# Reading a nanobody interface, side chain by side chain

Our target is a phosphopantetheine-binding protein from Actinomycetes, or possibly one domain of it. The site is mostly helical, with hydrophobic and acidic side chains lying beside a stretch of loop.

The target sequence: MDPRMAELLTPYLKFLNGRELAPDDSLRERGLDSMQSINVLFEIEDVFGVSLPDEDITDATFATGATLWTAVQAQLEREGVSS

The starting nanobody: EVQLLESGGGEVQPGGSLRLSCAASGFTISTAPMSWYRQAPGKQREWVSTIATNGRLIYAESVKGRFTISRDNAKNTLYLQMSSLRAEDTAVYYCAKLHRSEDIPGLLQQSWGQGTLVTVKP

Predicted complex (target, then binder):
């Protein structure tokens, strides 16, 4: 998982309890809910310059840092393919 | 100063429809992502739908196909058209503006309205 993903998620994870975010940690159990998921979506646009497609805006995608990073990485490859 | 005033809530039968409005002042509504959230009794506030500055429409899975978000830039007003309403849609609905936190680096926050109650009767 890209370190920038963990960094952008950490301010939203009030139940992280001083630990570092592991890629398979449940984001919901660490404090990310649907109220904040849309904020994270726009943070991803700011940090990585990509917009996740509508089909990726699901509970499954936002389940862990790894699942979210997988969706972001796929979109980065899709938008950066022509190089 | 940003102010958001929701209206249009009320009682409706299952399968019914309502249109919520959010009059915005203190900013131009097209310059920020605008969202609807809702809070049912005893639950945390949850995201419902967003319209991005570029006009992209995004919906929570629970309302996709039933709710439509829109805005009228001339009236500086956000709308939520709700249809096929169910008992689980009963909540106070809030209009929200997304902005950068002044206090916490890297954090986006919402500015909230007062809410409008939607009740779907059994």

Numbering runs sequentially along each chain, with no antibody scheme. Every structure and change in binding here is a prediction; nothing is measured.

At the outset, the binder's framework covers target M35, I38 and I57. All three CDR loops meet target F42, with CDR2 also reaching D54, and CDR3 reaching Y12, N39, E43 and D46. Each design mutates the best binder so far, which we'll call the template, and is compared with it.

## CDR3 and the edge of CDR2

We begin with L107->S, which is predicted to be harmless. This CDR3 leucine rests against target P11 and Y12, while serine keeps only Y12. Apparently the contact with the proline counts for little. We keep the template.

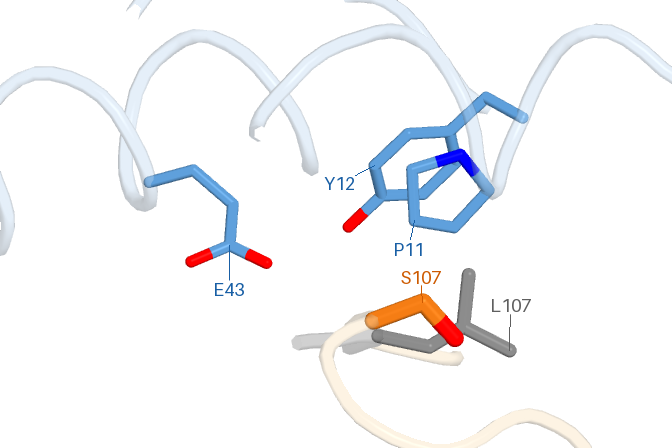
L107->S beside target P11, Y12 and E43, with the old side chain gray, the new one orange and the target's residues blue. In every panel, a dashed line is a polar contact in that particular model; the text counts only contacts that most of the models share.

R56->I, in CDR2, is predicted to weaken binding. Arginine forms a salt bridge with target D54 and a hydrogen bond to the backbone of target L52. An isoleucine side chain can do neither, but the mutant cannot be placed reliably, so that explanation is tentative.

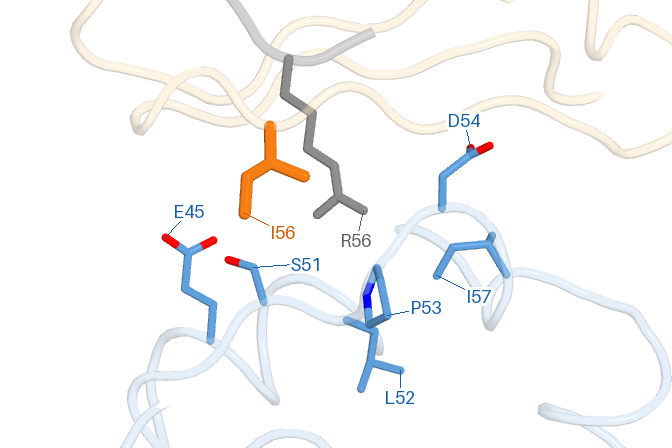
R56->I near target S51, L52 and D54.

L107->G + L108->I is predicted to be harmful. Binder L108 lies against target N39, F42 and E43, and its backbone hydrogen-bonds to Y12 and N39. A flexible glycine next to a beta-branched isoleucine might unsettle this arrangement, though the modelled complex is too uncertain to tell.

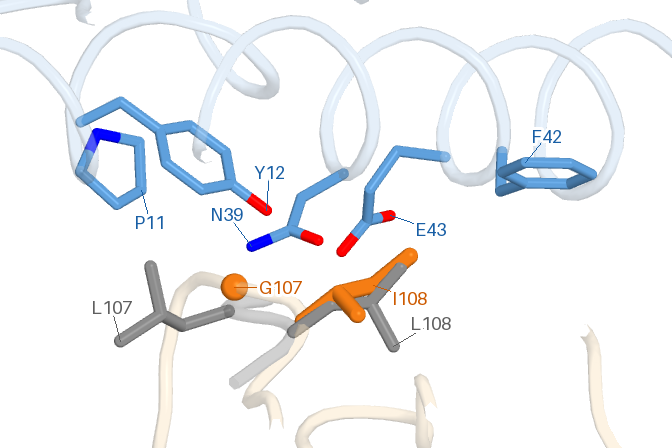
L107->G + L108->I with target P11, Y12, N39, F42 and E43.

With L57->K, predicted binding is essentially unchanged. The binder's leucine only grazes target D54, and lysine finds no lasting partner. A positive charge presumably needs to point at an acid to be useful. The template stays.

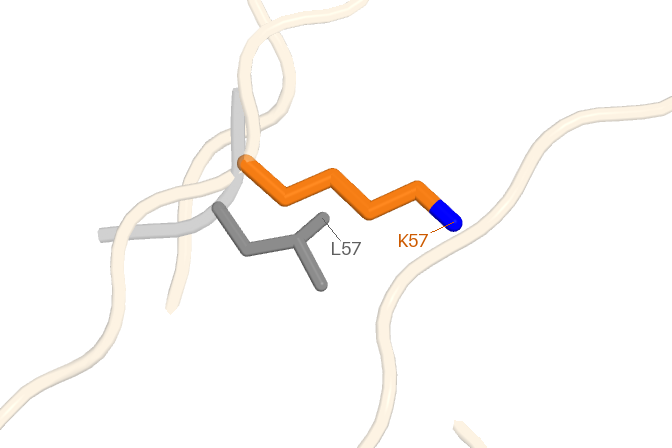
L57->K, with no target residue near enough to be drawn.

G106->H + L108->S is predicted to diminish binding. The glycine skims target P11, Y12 and E43, so histidine may crowd them, while serine gives up leucine's hydrophobic surface at target F42. Without a dependable structure, both remain guesses.

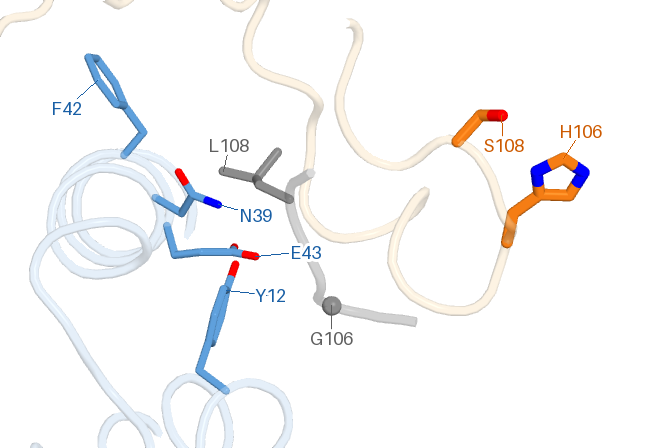
G106->H + L108->S laid onto the template's pose, beside target Y12, N39, F42 and E43.

Now take D103->T + L108->F, which is predicted to boost binding. Binder position 103 has no stable contact before or after. Phenylalanine keeps leucine's backbone bonds and packing partners, and its ring may fit better against target F42, though we can't separate the mutations. At target M35, binder Q110 gains packing, while R45 loses it and Y37 loses its hydrogen bond. This design becomes the template.

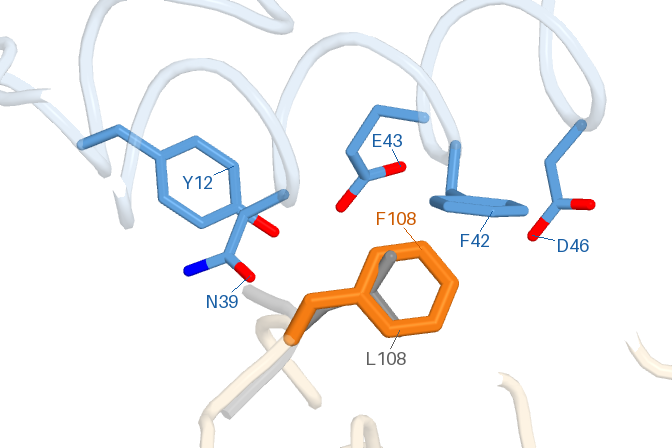
L108->F among target Y12, N39, F42, E43 and D46.

## Around target N39 and D54

L107->Y + Q110->W is predicted to weaken binding. Tyrosine keeps target P11 but lets go of Y12. Tryptophan preserves glutamine's hydrogen bond to target N39 and trades packing on M35 for I38 and N39. Binder Y37 and R45 recover their M35 contacts, and R56 gains a salt bridge to target E45, so the contacts don't readily explain the decline.

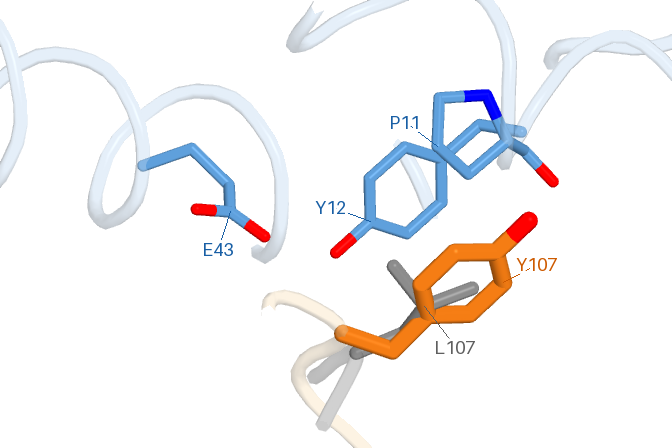
L107->Y beside target P11, Y12 and E43.

For L107->Y + Q110->S, the prediction is also diminished binding. Here tyrosine keeps both of leucine's partners and adds a hydrogen bond to target Q36. Serine, however, hardly reaches target N39, losing glutamine's hydrogen bond there and its packing on M35. That loss is a plausible cause, but both designs contain the tyrosine, so we can't clear it. Neither is kept.

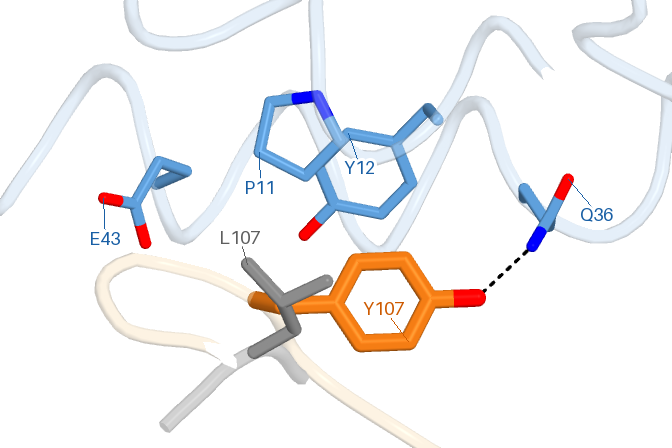
L107->Y with target P11, Y12, Q36 and E43.

R56->I, tried on the current template, is predicted to be harmless. Arginine's bonds to target L52 and D54 disappear, and isoleucine merely brushes S51. Meanwhile, binder I58 and the backbone of Y59 engage target D54, and binder E61 meets target T58. These contacts may compensate, suggesting that a mutation's cost depends on its background. With no gain, we keep arginine.

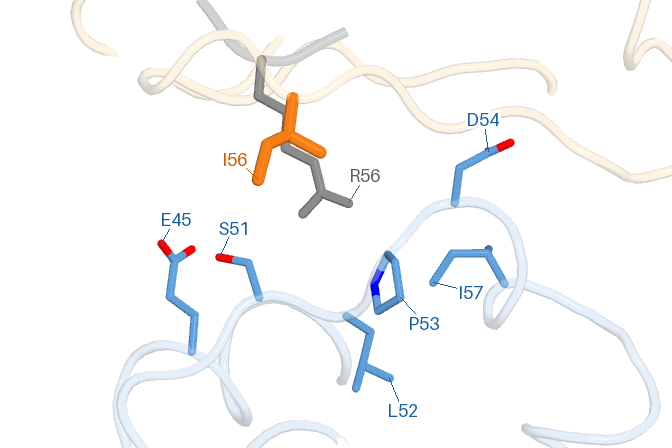
R56->I near target E45, S51, L52 and D54.

F108->I is predicted to be harmful. Isoleucine makes the same backbone bonds and still touches target N39, F42 and E43, while the contacts at target M35 revert to their starting pattern. This single mutation does isolate position 108, and the likely reading is that a broad aromatic ring covers the helix better than a compact, branched side chain.

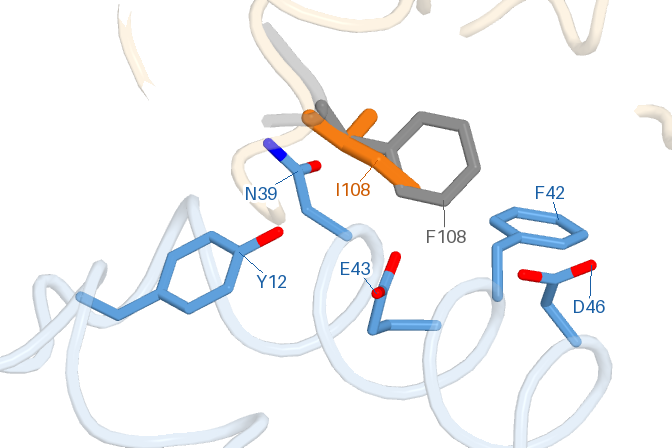
F108->I among target Y12, N39, F42, E43 and D46.

## The surface surrounding target F42

L98->W + Q109->V is predicted to weaken binding sharply. In the template, L98 sits against target F42, and Q109 has only a glancing contact with target N39. Tryptophan may be too large for that spot, but there is no trustworthy placement of this design to inspect.

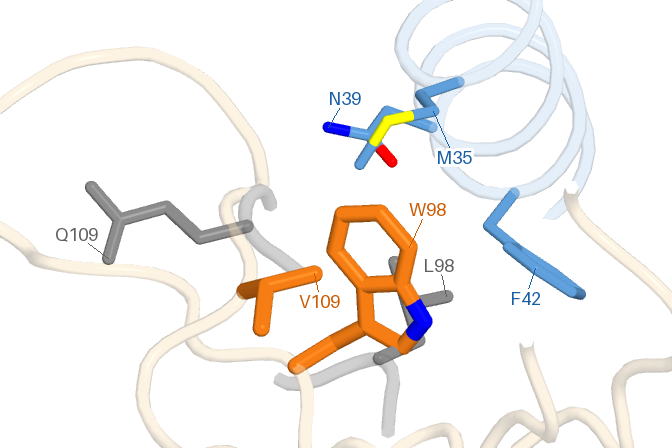
L98->W + Q109->V near target M35, N39 and F42.

In CDR2, A52->K is predicted to strengthen binding. Alanine simply touches target F42. Lysine keeps that contact and adds a salt bridge to target E45. Its chemistry seems well matched, offering a hydrocarbon stem to the ring and a charged tip to the acid beyond. We carry K52 into the template.

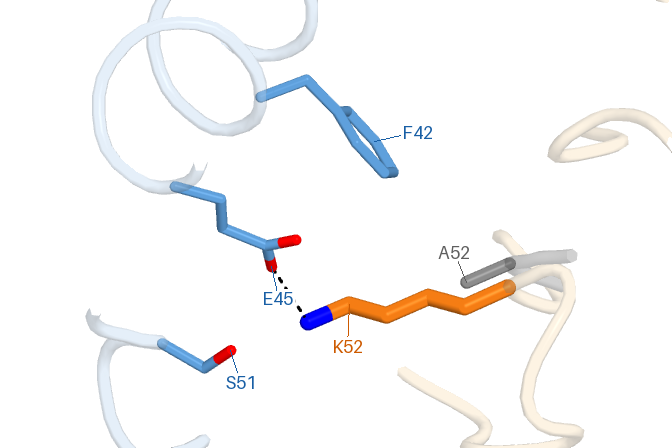
A52->K beside target F42, E45 and S51.

I58->L + Q109->Y is predicted to be very harmful. Locally, little changes: leucine still meets target I57, and tyrosine, like glutamine, scarcely reaches target N39. Yet along CDR3, R100 loses its salt bridge to target E43, L107 leaves target P11, and F108 loses its backbone bond to target Y12. The loop may have shifted, but we can't say which mutation is responsible.

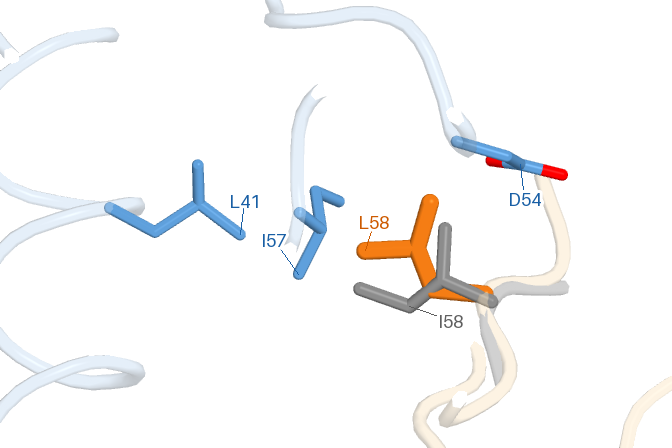
I58->L with target L41, D54 and I57.

What about L98->W alone? It is predicted to diminish binding greatly. Tryptophan touches target I38 and N39 as well as leucine's partner, F42. Elsewhere, binder R45 regains target M35, but W47 loses a backbone bond to target S34, R100 its bridge to target E43, and L107 its contact with target P11. The bulky ring probably wedges the surfaces apart, gaining contacts at its neighbours' expense.

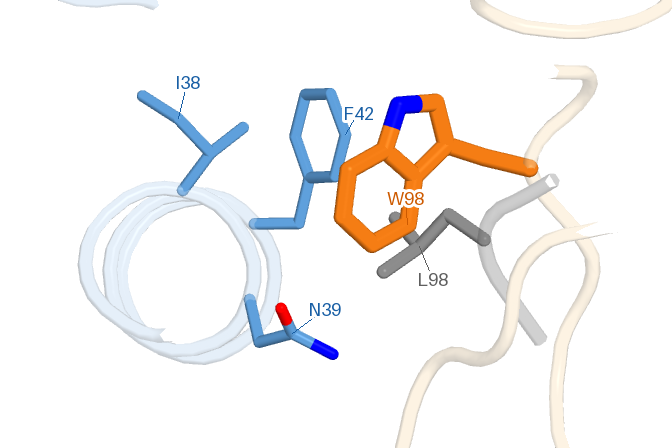
L98->W against target I38, N39 and F42.

L107->M + F108->R is predicted to weaken binding severely. Methionine retains target P11 and Y12. Arginine keeps phenylalanine's contacts and even adds salt bridges to target E43 and D46. At target M35, binder Y37 regains its bond and Q110 loses its packing. None of this clearly explains so large a drop. Perhaps burying a charge in place of the ring costs more than it returns, particularly as binder R100 already serves those acids.

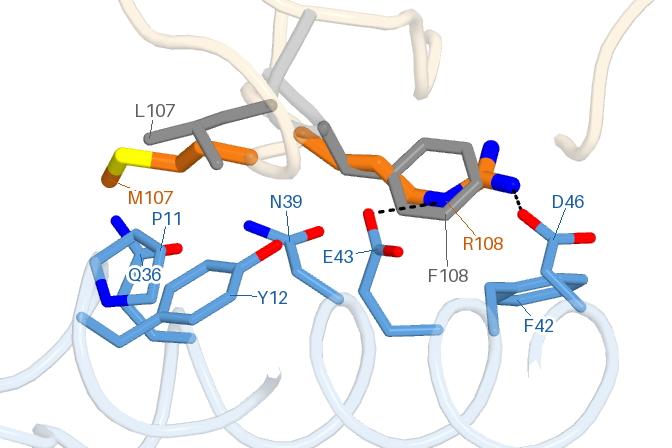
L107->M + F108->R with target P11, Y12, F42, E43 and D46.

I58->W + L98->I is predicted to be helpful. Where binder I58 touches just target I57, tryptophan also spreads over L41, F42 and D54 and hydrogen-bonds to the backbone of L52. Binder I98 keeps leucine's contact with target F42. In addition, binder W47 settles against target S34, K52 bonds to target S51, and the Y59 backbone bonds to target D54. The contacts point toward tryptophan filling available space, but neither mutation is tested alone. We keep both.

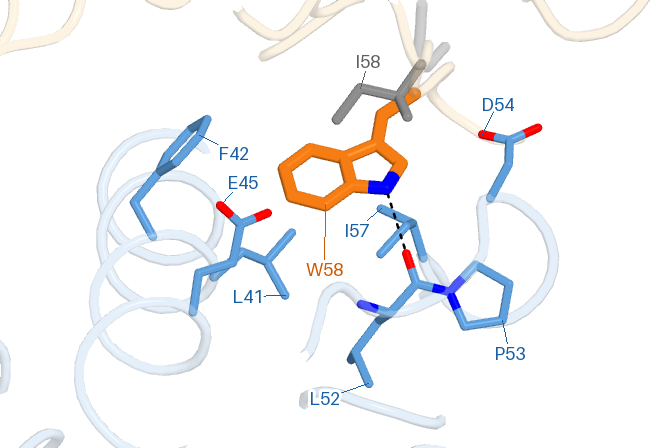
I58->W among target L41, F42, L52, D54 and I57.

## The interface as a whole

That design is the best overall. It carries A52->K + I58->W + L98->I + D103->T + L108->F, has a confidently modelled interface, and is predicted to bind far better than the starting nanobody.

Its sequence: EVQLLESGGGEVQPGGSLRLSCAASGFTISTAPMSWYRQAPGKQREWVSTIKTNGRLWYAESVKGRFTISRDNAKNTLYLQMSSLRAEDTAVYYCAKIHRSETIPGLFQQSWGQGTLVTVKP

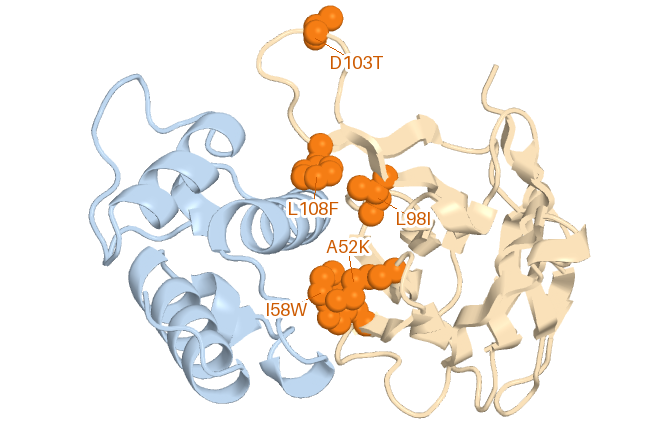
The final complex, with the target pale blue, the binder pale orange and the side chains that differ from the start as orange spheres.

So what does this target want? The predictions favor a hydrophobic collar around target F42, with an aromatic ring at binder position 108 and a modest aliphatic side chain at 98. They favor tryptophan at 58, at least alongside I98, reaching across to target L41 and I57.

Around that core, they favor positive charges facing acids: binder K52 at target E45, and binder R100 at target E43 and D46. The best design also keeps target N39 hydrogen-bonded to binder Q110 and the F108 backbone, and target M35 covered by the framework. Binder positions 57 and 107 appear more forgiving, and the need for R56 depends on context.

The predictions argue against tryptophan at 98 and isoleucine at 108. Less directly, from paired mutations, they discourage serine or arginine at 108 and replacing Q109 or Q110. Above all, they favor side chains that fit the available space and leave CDR3 seated against the target.